Biochemist: The target is the head-to-tail adaptor from Dermabacter, possibly just one domain of it: MLFEVDDPDEVAAQLIRDYCGWHVAPVLEESIILDGNGEGRILLPSRRVLNVFEVQVHGEALAASEFEWSQDGVLKRVGGVWPDSYRSIRVTLEHGFDYAGVLADVARAIVARMNADPTGVIASQRAGTQSVSFRSGAFGGGGGGGLLSTERELLAPYKLTWGP

The starting minibinder is: SDIFKPIYSERMDEYLDQFRRAAQKGGDREEALRLYKKLMEAAETEEQRKRVIKLYNRYAKLNGWPEPQ

The predicted pose of the binder on its target:
């Protein structure tokens, strides 16, 4: 082992989550704080919403009839608009995938590459896509943070389209 | 070794989807309870059973329902 004793499975998961922009799997409940935009719809950092348990605006809970949500991560204000205020909305939601064989396959491929060349894969993962892109023109067109282009294509359905 | 491996069987996943739809706020308690029982029958591991119980209780809290008998 050239360096630290990181768990290869956790490293692979972090690469996938960094690329996708959210945790992806498993299904979990969390609360998130969002900016209001003065519009009728805001975006949740999720590609699969299973429920929205509570929405607060300026710390006051909305009635269930005052909002709607889509599985793809759109939160709609019923009968009005979201406030045009930073950090004004708190959403408690259940979201993610219970199972995604594609994620498991990509993770397995990453681990296999780590086992075959631990110094190359791990170094790329530690540097991250953004920090490597900043330091090297070689990443100006490539970016992917240790994922193959075919792996990025497989992950596309799970990646946030409006996040980082 | 695979943190993305499935927790539930494919059969359980179908019942879970139906349960979540039935147990939305203001939902159908009788249908939700029926699906809870189907999930508990389909569960094969203690972890699966604990997760199904936790899931039911979370949605019961959302709706103000008593916990299952």
């Amino acid at each position: 082992m050239l360096f630290e004793v990181d768990d290869p499975d956790e490293v692979a998961a972090q690469l996938i989550r960094d690329y996708c922009g959210w945790h992806v799997a498993p299904v979990l409940e969390e609360s998130i704080i969002l900016d209001g935009n003065g519009e009728g719809r805001i975006l949740l950092p999720s590609r699969r919403v299973l429920n929205v348990f509570e929405v607060q605006v300026h710390g006051e809970a909305l009635a269930a009839s005052e909002f709607e949500w889509s599985q793809d991560g759109v939160l709609k204000r019923v009968g009005g608009v979201w406030p045009d205020s930073y950090r004004s909305i708190r959403v408690t939601l259940e979201h993610g995938f219970d199972y995604a064989g594609v994620l498991a396959d990509v993770a397995r491929a990453i681990v296999a590459r780590m086992n075959a060349d631990p110094t190359g894969v791990i170094a790329s993962q530690r540097a991250g896509t953004q920090s490597v892109s900043f330091r090297s023109g070689a990443f100006g067109g490539g970016g992917g943070g240790g994922l193959l282009s075919t792996e990025r294509e497989l992950l596309a359905p799970y990646k946030l389209t409006w996040g980082p | 070794s695979d943190i993305f491996k499935p927790i539930y069987s494919e059969r359980m996943d179908e019942y879970l989807d139906q349960f979540r739809r039935a147990a939305q706020k203001g939902g159908d308690r009788e249908e939700a309870l029926r699906l809870y029982k189907k999930l508990m029958e389909a569960a094969e591991t203690e972890e699966q059973r604990k997760r199904v119980i936790k899931l039911y209780n979370r949605y019961a809290k959302l709706n103000g329902w008593p916990e299952p008998q």

How does it sit?

Structural biologist: Its N-terminal loop lays F4 against a hydrophobic patch that includes target A13, I16, A25 and L103. From helix 1, R20 forms a salt bridge with target E94. From helix 3, R58 pairs with target E29, and Y59 hydrogen-bonds to target N51 and E94. All structures and binding effects here are computed, not measured.

Biochemist: I'm curious whether changing the binder's D to E at position 2, D to N at 17 and R to H at 20 gives firmer predicted binding.

Structural biologist: No, far weaker, with no reliable pose. D2 pairs with target R108 in the starting design, while D17 has no steady partner. Histidine is shorter than arginine and mostly neutral, so losing the bridge to target E94 is a plausible cause.

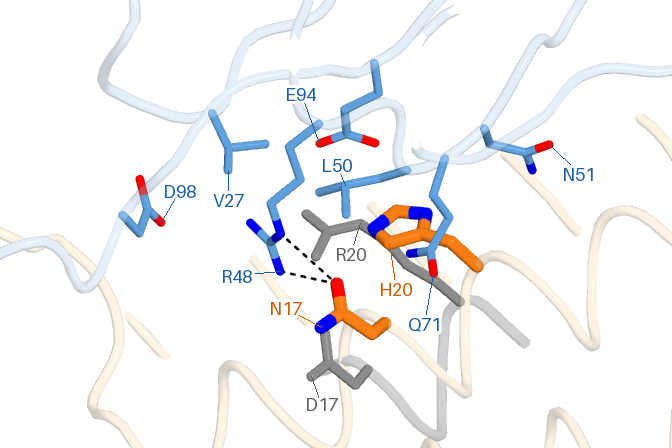
R to H at 20 and D to N at 17 near target R48, L50 and E94, with old side chains gray, new ones orange and target residues blue. Only one of the repeated predictions is pictured each time, with dashes for its possible hydrogen bonds; the text follows the consensus of the predictions, so the two can differ.

Biochemist: Would F to L at position 4, I to V at 7 and L to N at 62 bind better or worse?

Structural biologist: Better, by prediction, so this becomes the running best. L4 trades phenylalanine's broad footprint for target D9 and A107, while binder I3 gains target I16 and L103. V7 loses a faint contact, and N62 still rests on target F53. The smaller leucine may let the loop settle differently, but no substitution is isolated.

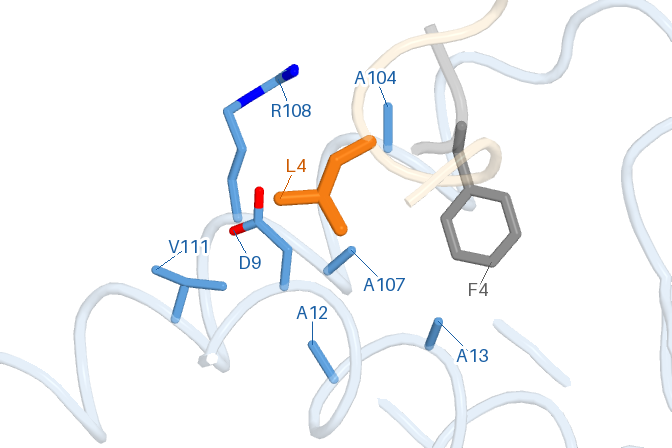
F to L at 4 near target D9, A13 and A107.

Biochemist: What is the expected affinity change for I to K at position 3 with R to A at 20?

Structural biologist: A large decrease, and no dependable pose. Lysine puts a charge where I3 meets hydrophobic target I16 and L103. Alanine gives up R20's salt bridges to target E94 and D98. Either could be responsible.

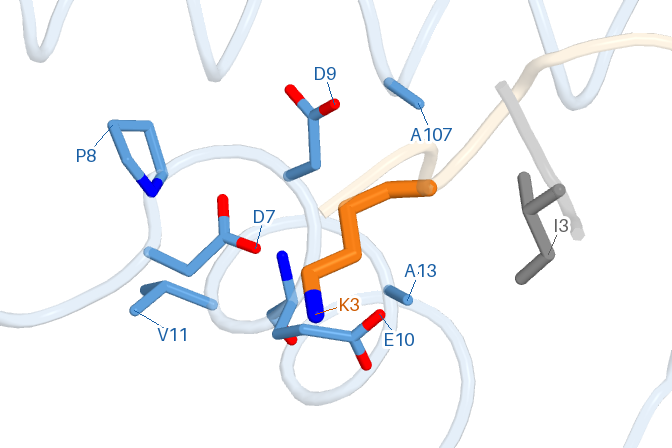
I to K at 3, laid onto the earlier design's pose, near target D9, E10 and A13.

Biochemist: Briefly: E to Q at position 10, D to N at 17, R to L at 58, and binding?

Structural biologist: No real predicted effect, so we keep the running best. Q10 leaves target Y99, and N17 loses a salt bridge to target R48. L58 still lies against target E29 and F53, without the charge pair. Those bridges look dispensable, though new contacts, including binder D2 with target R17, may compensate.

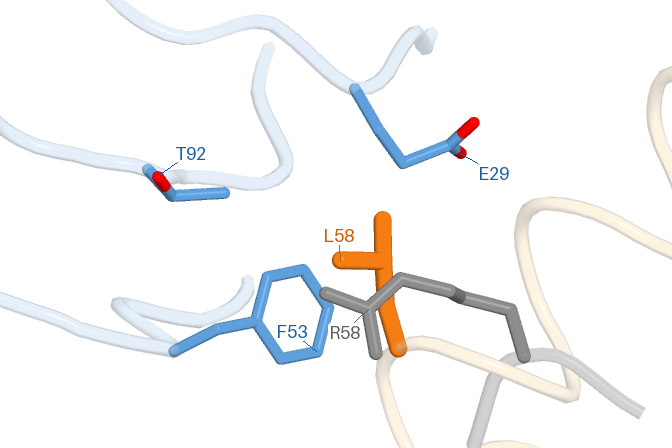
R to L at 58 beside target E29 and F53.

Biochemist: Does D to N at position 13 with L to F at 16 hold the target more firmly?

Structural biologist: No, less firmly in the model. N13 removes a like charge near target D98 but loses target Y99. F16 drops leucine's contact with D98, and binder Y8 and E10 also lose their hold there. Perhaps the bulkier ring disturbs the fit along this target loop.

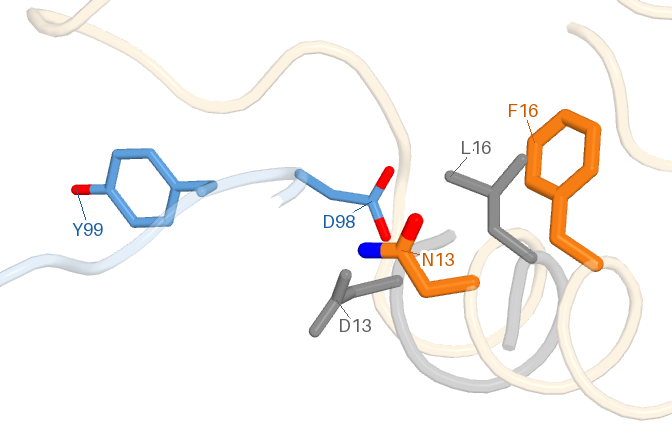
D to N at 13 and L to F at 16 near target D98 and Y99.

Biochemist: Better or worse with I to P at position 3, S to T at 9 and N to L at 62?

Structural biologist: Predicted worse. P3 sits on target D9, E10 and A13, and binder L4 takes over target I16. T9 only grazes target Y99, as serine does, and L62 keeps target F53. These contacts don't explain the loss.

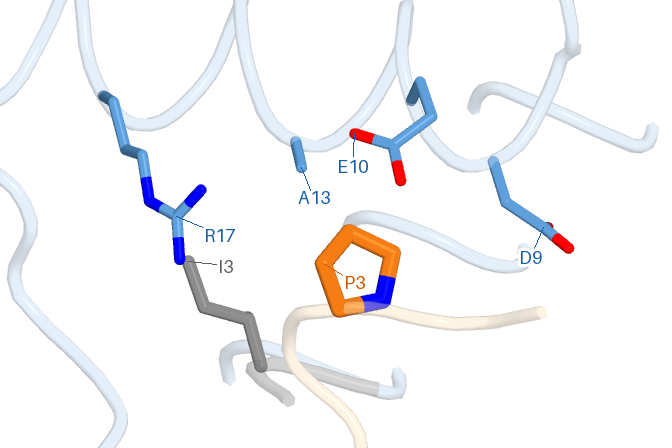
I to P at 3, with the old binder laid onto the new pose, near target D9, E10 and A13.

Biochemist: What should we expect from D to A at position 2 with Y to W at 59?

Structural biologist: A large decrease in computed affinity. Yet A2 keeps target P26, and W59 keeps tyrosine's contacts with target N51, F53 and E94. Binder R20 stops packing against E94 and approaches the like-charged target R48, so the larger ring may crowd it, but that is a guess.

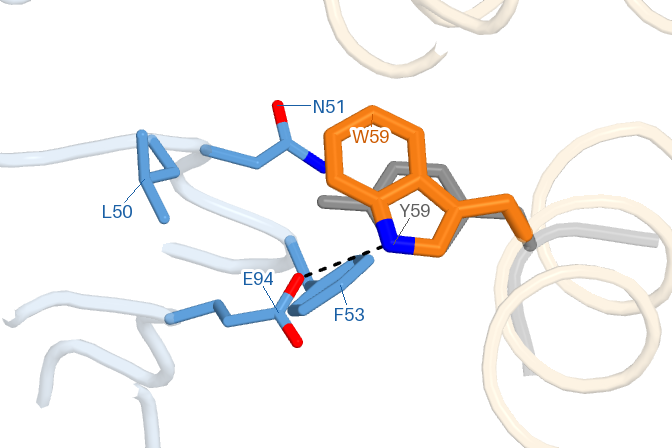
Y to W at 59 among target N51, F53 and E94.

Biochemist: And S to K at position 1, I to L at 3 and Y to R at 8?

Structural biologist: That greatly impairs predicted binding. None of the new residues holds a steady contact, so I3's hydrophobic packing and Y8's contact with target D98 both go. Even leucine fails to replace isoleucine here, though the added positive charges could be what dislodges the loop.

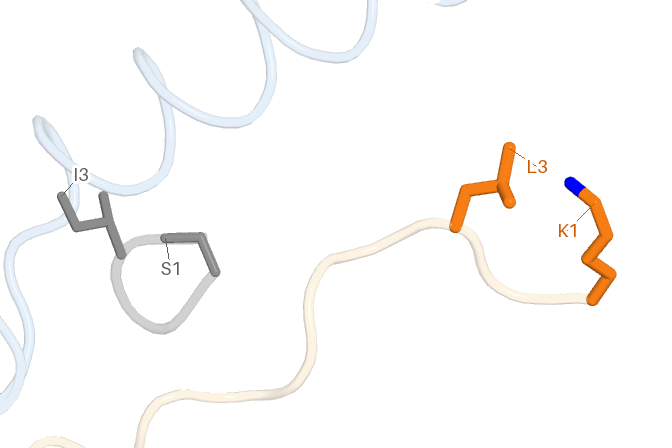
I to L at 3 and S to K at 1, with the old binder laid onto the new pose and no target residue near enough to draw.

Biochemist: I'm curious whether I to P at position 3 with L to A at 16 binds more firmly than the running best.

Structural biologist: Yes, more firmly by prediction, and it becomes the running best. The pose shifts: P3 moves onto target D9, E10 and A13, and L4 onto A13, I16 and A25. Binder A16 gives up target D98. The earlier proline mutant repacks similarly yet fares worse, so the companion substitutions matter. A small residue at 16 may give the loop room.

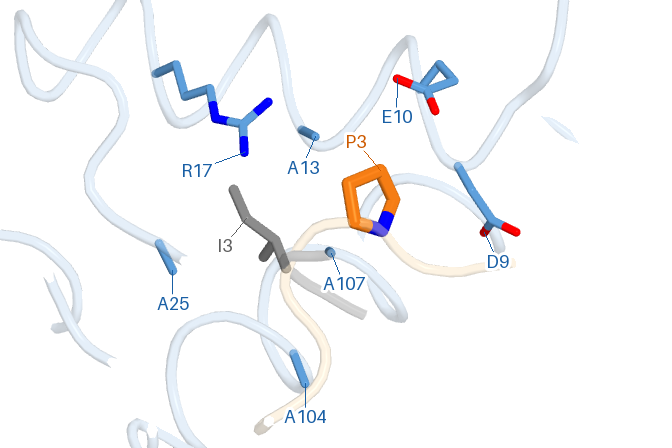
I to P at 3 beside target D9, E10 and A13.

Biochemist: Would P to L at position 6, Y to H at 8 and N to D at 62 do better or worse?

Structural biologist: Neither; predicted binding is about the same, and we don't carry them forward. L6 swaps target Y99 for D98, L103 and A104, and D62 stays on target F53. H8 retains tyrosine's backbone hydrogen bond with D98, which needs no particular side chain.

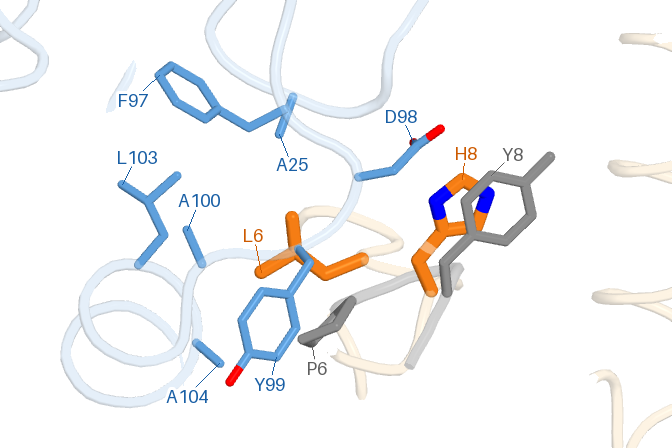
P to L at 6 and Y to H at 8 near target D98, Y99 and L103.

Biochemist: What is the expected change for D to S at position 2, Q to K at 24 and R to E at 58?

Structural biologist: A large decrease. S2 gains hydrogen bonds to target R17, and K24 loses only glancing contacts. E58 replaces a salt bridge with a negative charge beside target E29 and E94. Since the mutant with leucine there is tolerated, repulsion is the likelier culprit.

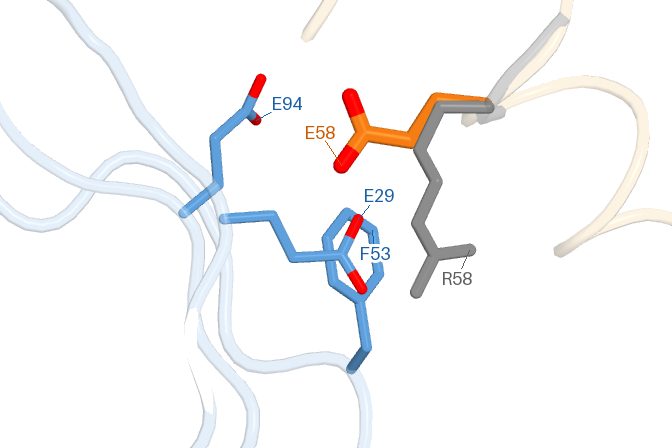
R to E at 58 near target E29, F53 and E94.

Biochemist: Briefly: P to H at position 3, P to S at 6 and R to I at 20?

Structural biologist: Predicted binding is badly impaired, with no trustworthy pose. Losing the prolines, which rest on target A13 and Y99 respectively, probably loosens the loop, and isoleucine cannot pair with target E94.

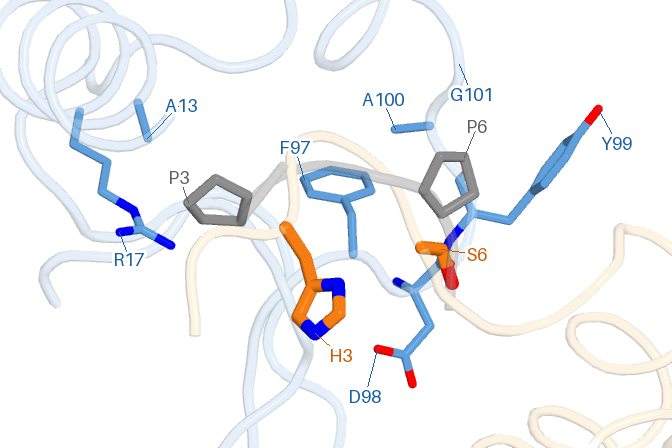
P to H at 3 and P to S at 6, laid onto the earlier design's pose, near target A13 and Y99.

Biochemist: Is binding any firmer with P to L at position 6, E to P at 10 and R to W at 20?

Structural biologist: No, the prediction is far weaker, again without a convincing pose. L6 is tolerated in another mutant, so I suspect the others. Proline replaces a glutamate touching target Y99 and may distort helix 1, while tryptophan forfeits the bridge to target E94.

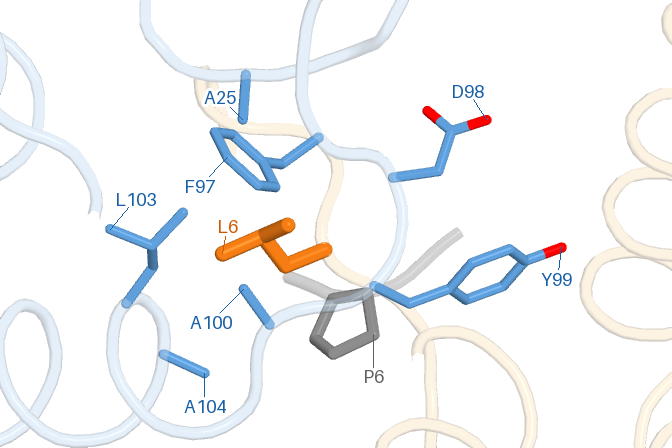
P to L at 6 near target D98, Y99 and L103.

Biochemist: Better or worse for P to G at position 6 with R to L at 51?

Structural biologist: Worse, in the model. G6 leaves target Y99 and only brushes P26. L51, in helix 3, loses arginine's salt bridge to target D98 and hydrogen bond to the target V27 backbone. Binder Y8's backbone bond to D98 also goes, perhaps because glycine makes the loop floppier.

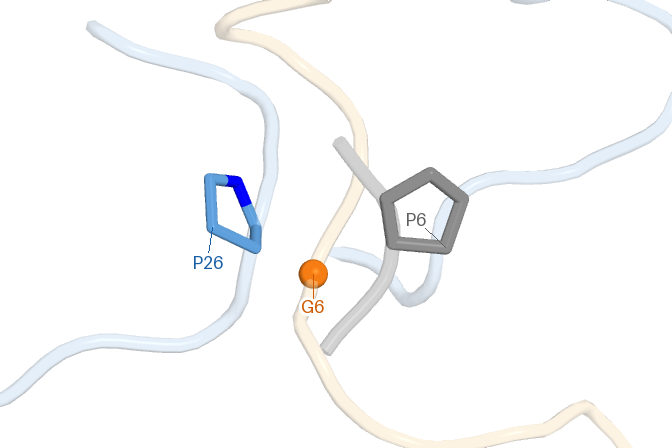
P to G at 6, with the old binder laid onto the new pose, near target P26.

Biochemist: What change do you expect from V to F at position 7 with D to Y at 13?

Structural biologist: A large drop in predicted affinity. F7 loses valine's backbone bond to target D98, and Y13 touches D98 but loses the bridge to target R48. Binder Y8 and R51 lose their bonds to D98 too, suggesting too much bulk around it.

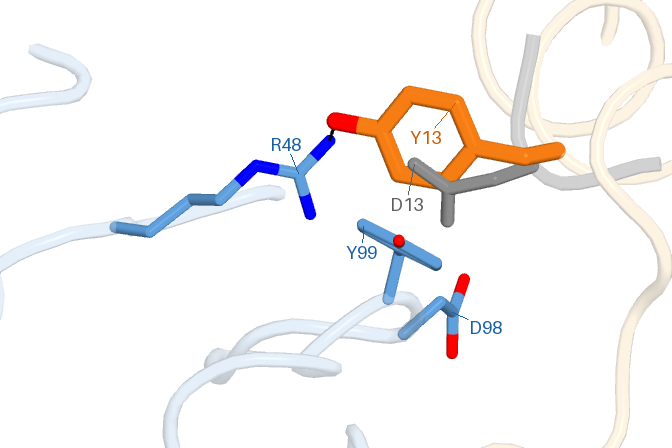
D to Y at 13 near target R48, D98 and Y99.

Biochemist: And D to Q at position 13, Q to M at 18 and V to A at 52?

Structural biologist: Essentially no predicted effect, so the running best stays. Positions 18 and 52 have no steady target contact either way. Q13 hydrogen-bonds to the backbone of target D98 and Y99, which may offset the lost bridge to target R48.

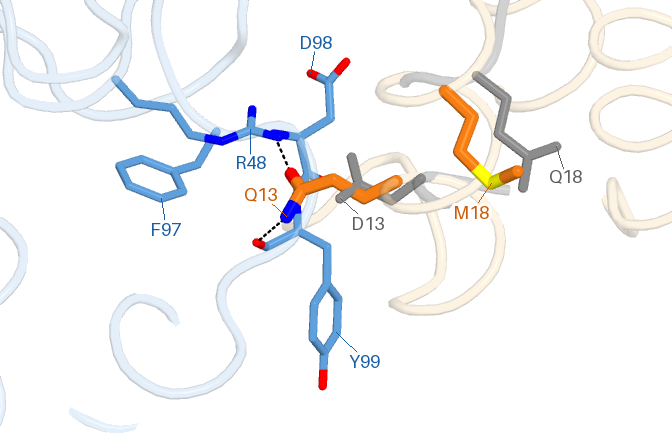
D to Q at 13 and Q to M at 18, with target R48, D98 and Y99.

Biochemist: Does S to A at position 1, V to P at 7 and L to T at 55 tighten binding?

Structural biologist: No, it is predicted to be much weaker. A1 gains a backbone bond to target D7, and position 55 still just skims target E94. But P7 and binder Y8 both lose their backbone bonds to target D98. Proline lacks an amide hydrogen and restricts the backbone, which could explain that.

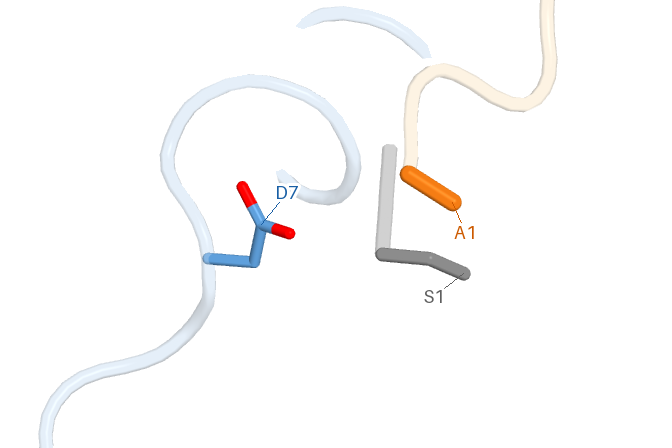
S to A at 1, with the old binder laid onto the new pose, near target D7.

Biochemist: Which design comes out best overall?

Structural biologist: The one carrying P3, L4, V7, A16 and N62. Its modelled interface is confident, and it is predicted to bind far better than the start: SDPLKPVYSERMDEYADQFRRAAQKGGDREEALRLYKKLMEAAETEEQRKRVIKLYNRYAKNNGWPEPQ

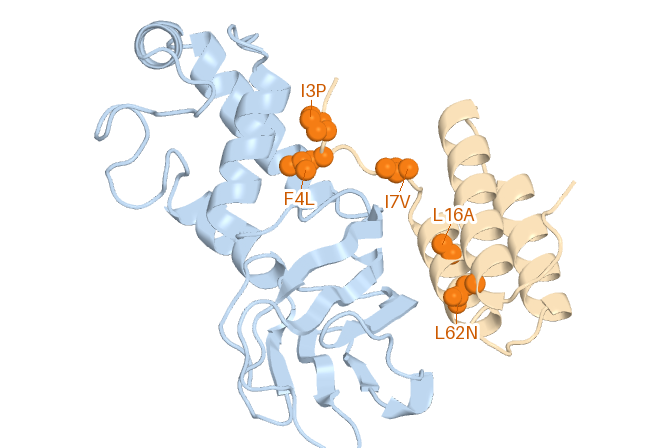
The final complex, target pale blue and binder pale orange, with side chains that differ from the start as orange spheres.

Biochemist: So what does this target want from a binder?

Structural biologist: The predictions favor compact nonpolar residues at binder positions 3 and 4, on the patch around target A13 and I16, alongside a small residue at 16. They favor backbone bonds from positions 7 and 8 to target D98, supported by R51, and aspartate or glutamine at 13. R20 facing target E94 looks central, since every mutant replacing it loses a reliable pose, and Y59 suits target N51 and F53. They disfavor a negative charge at 58, tryptophan at 59, glycine at 6, proline at 7, and bulky rings at 7, 13 or 16. Substitutions always come in groups here, so each preference is an inference.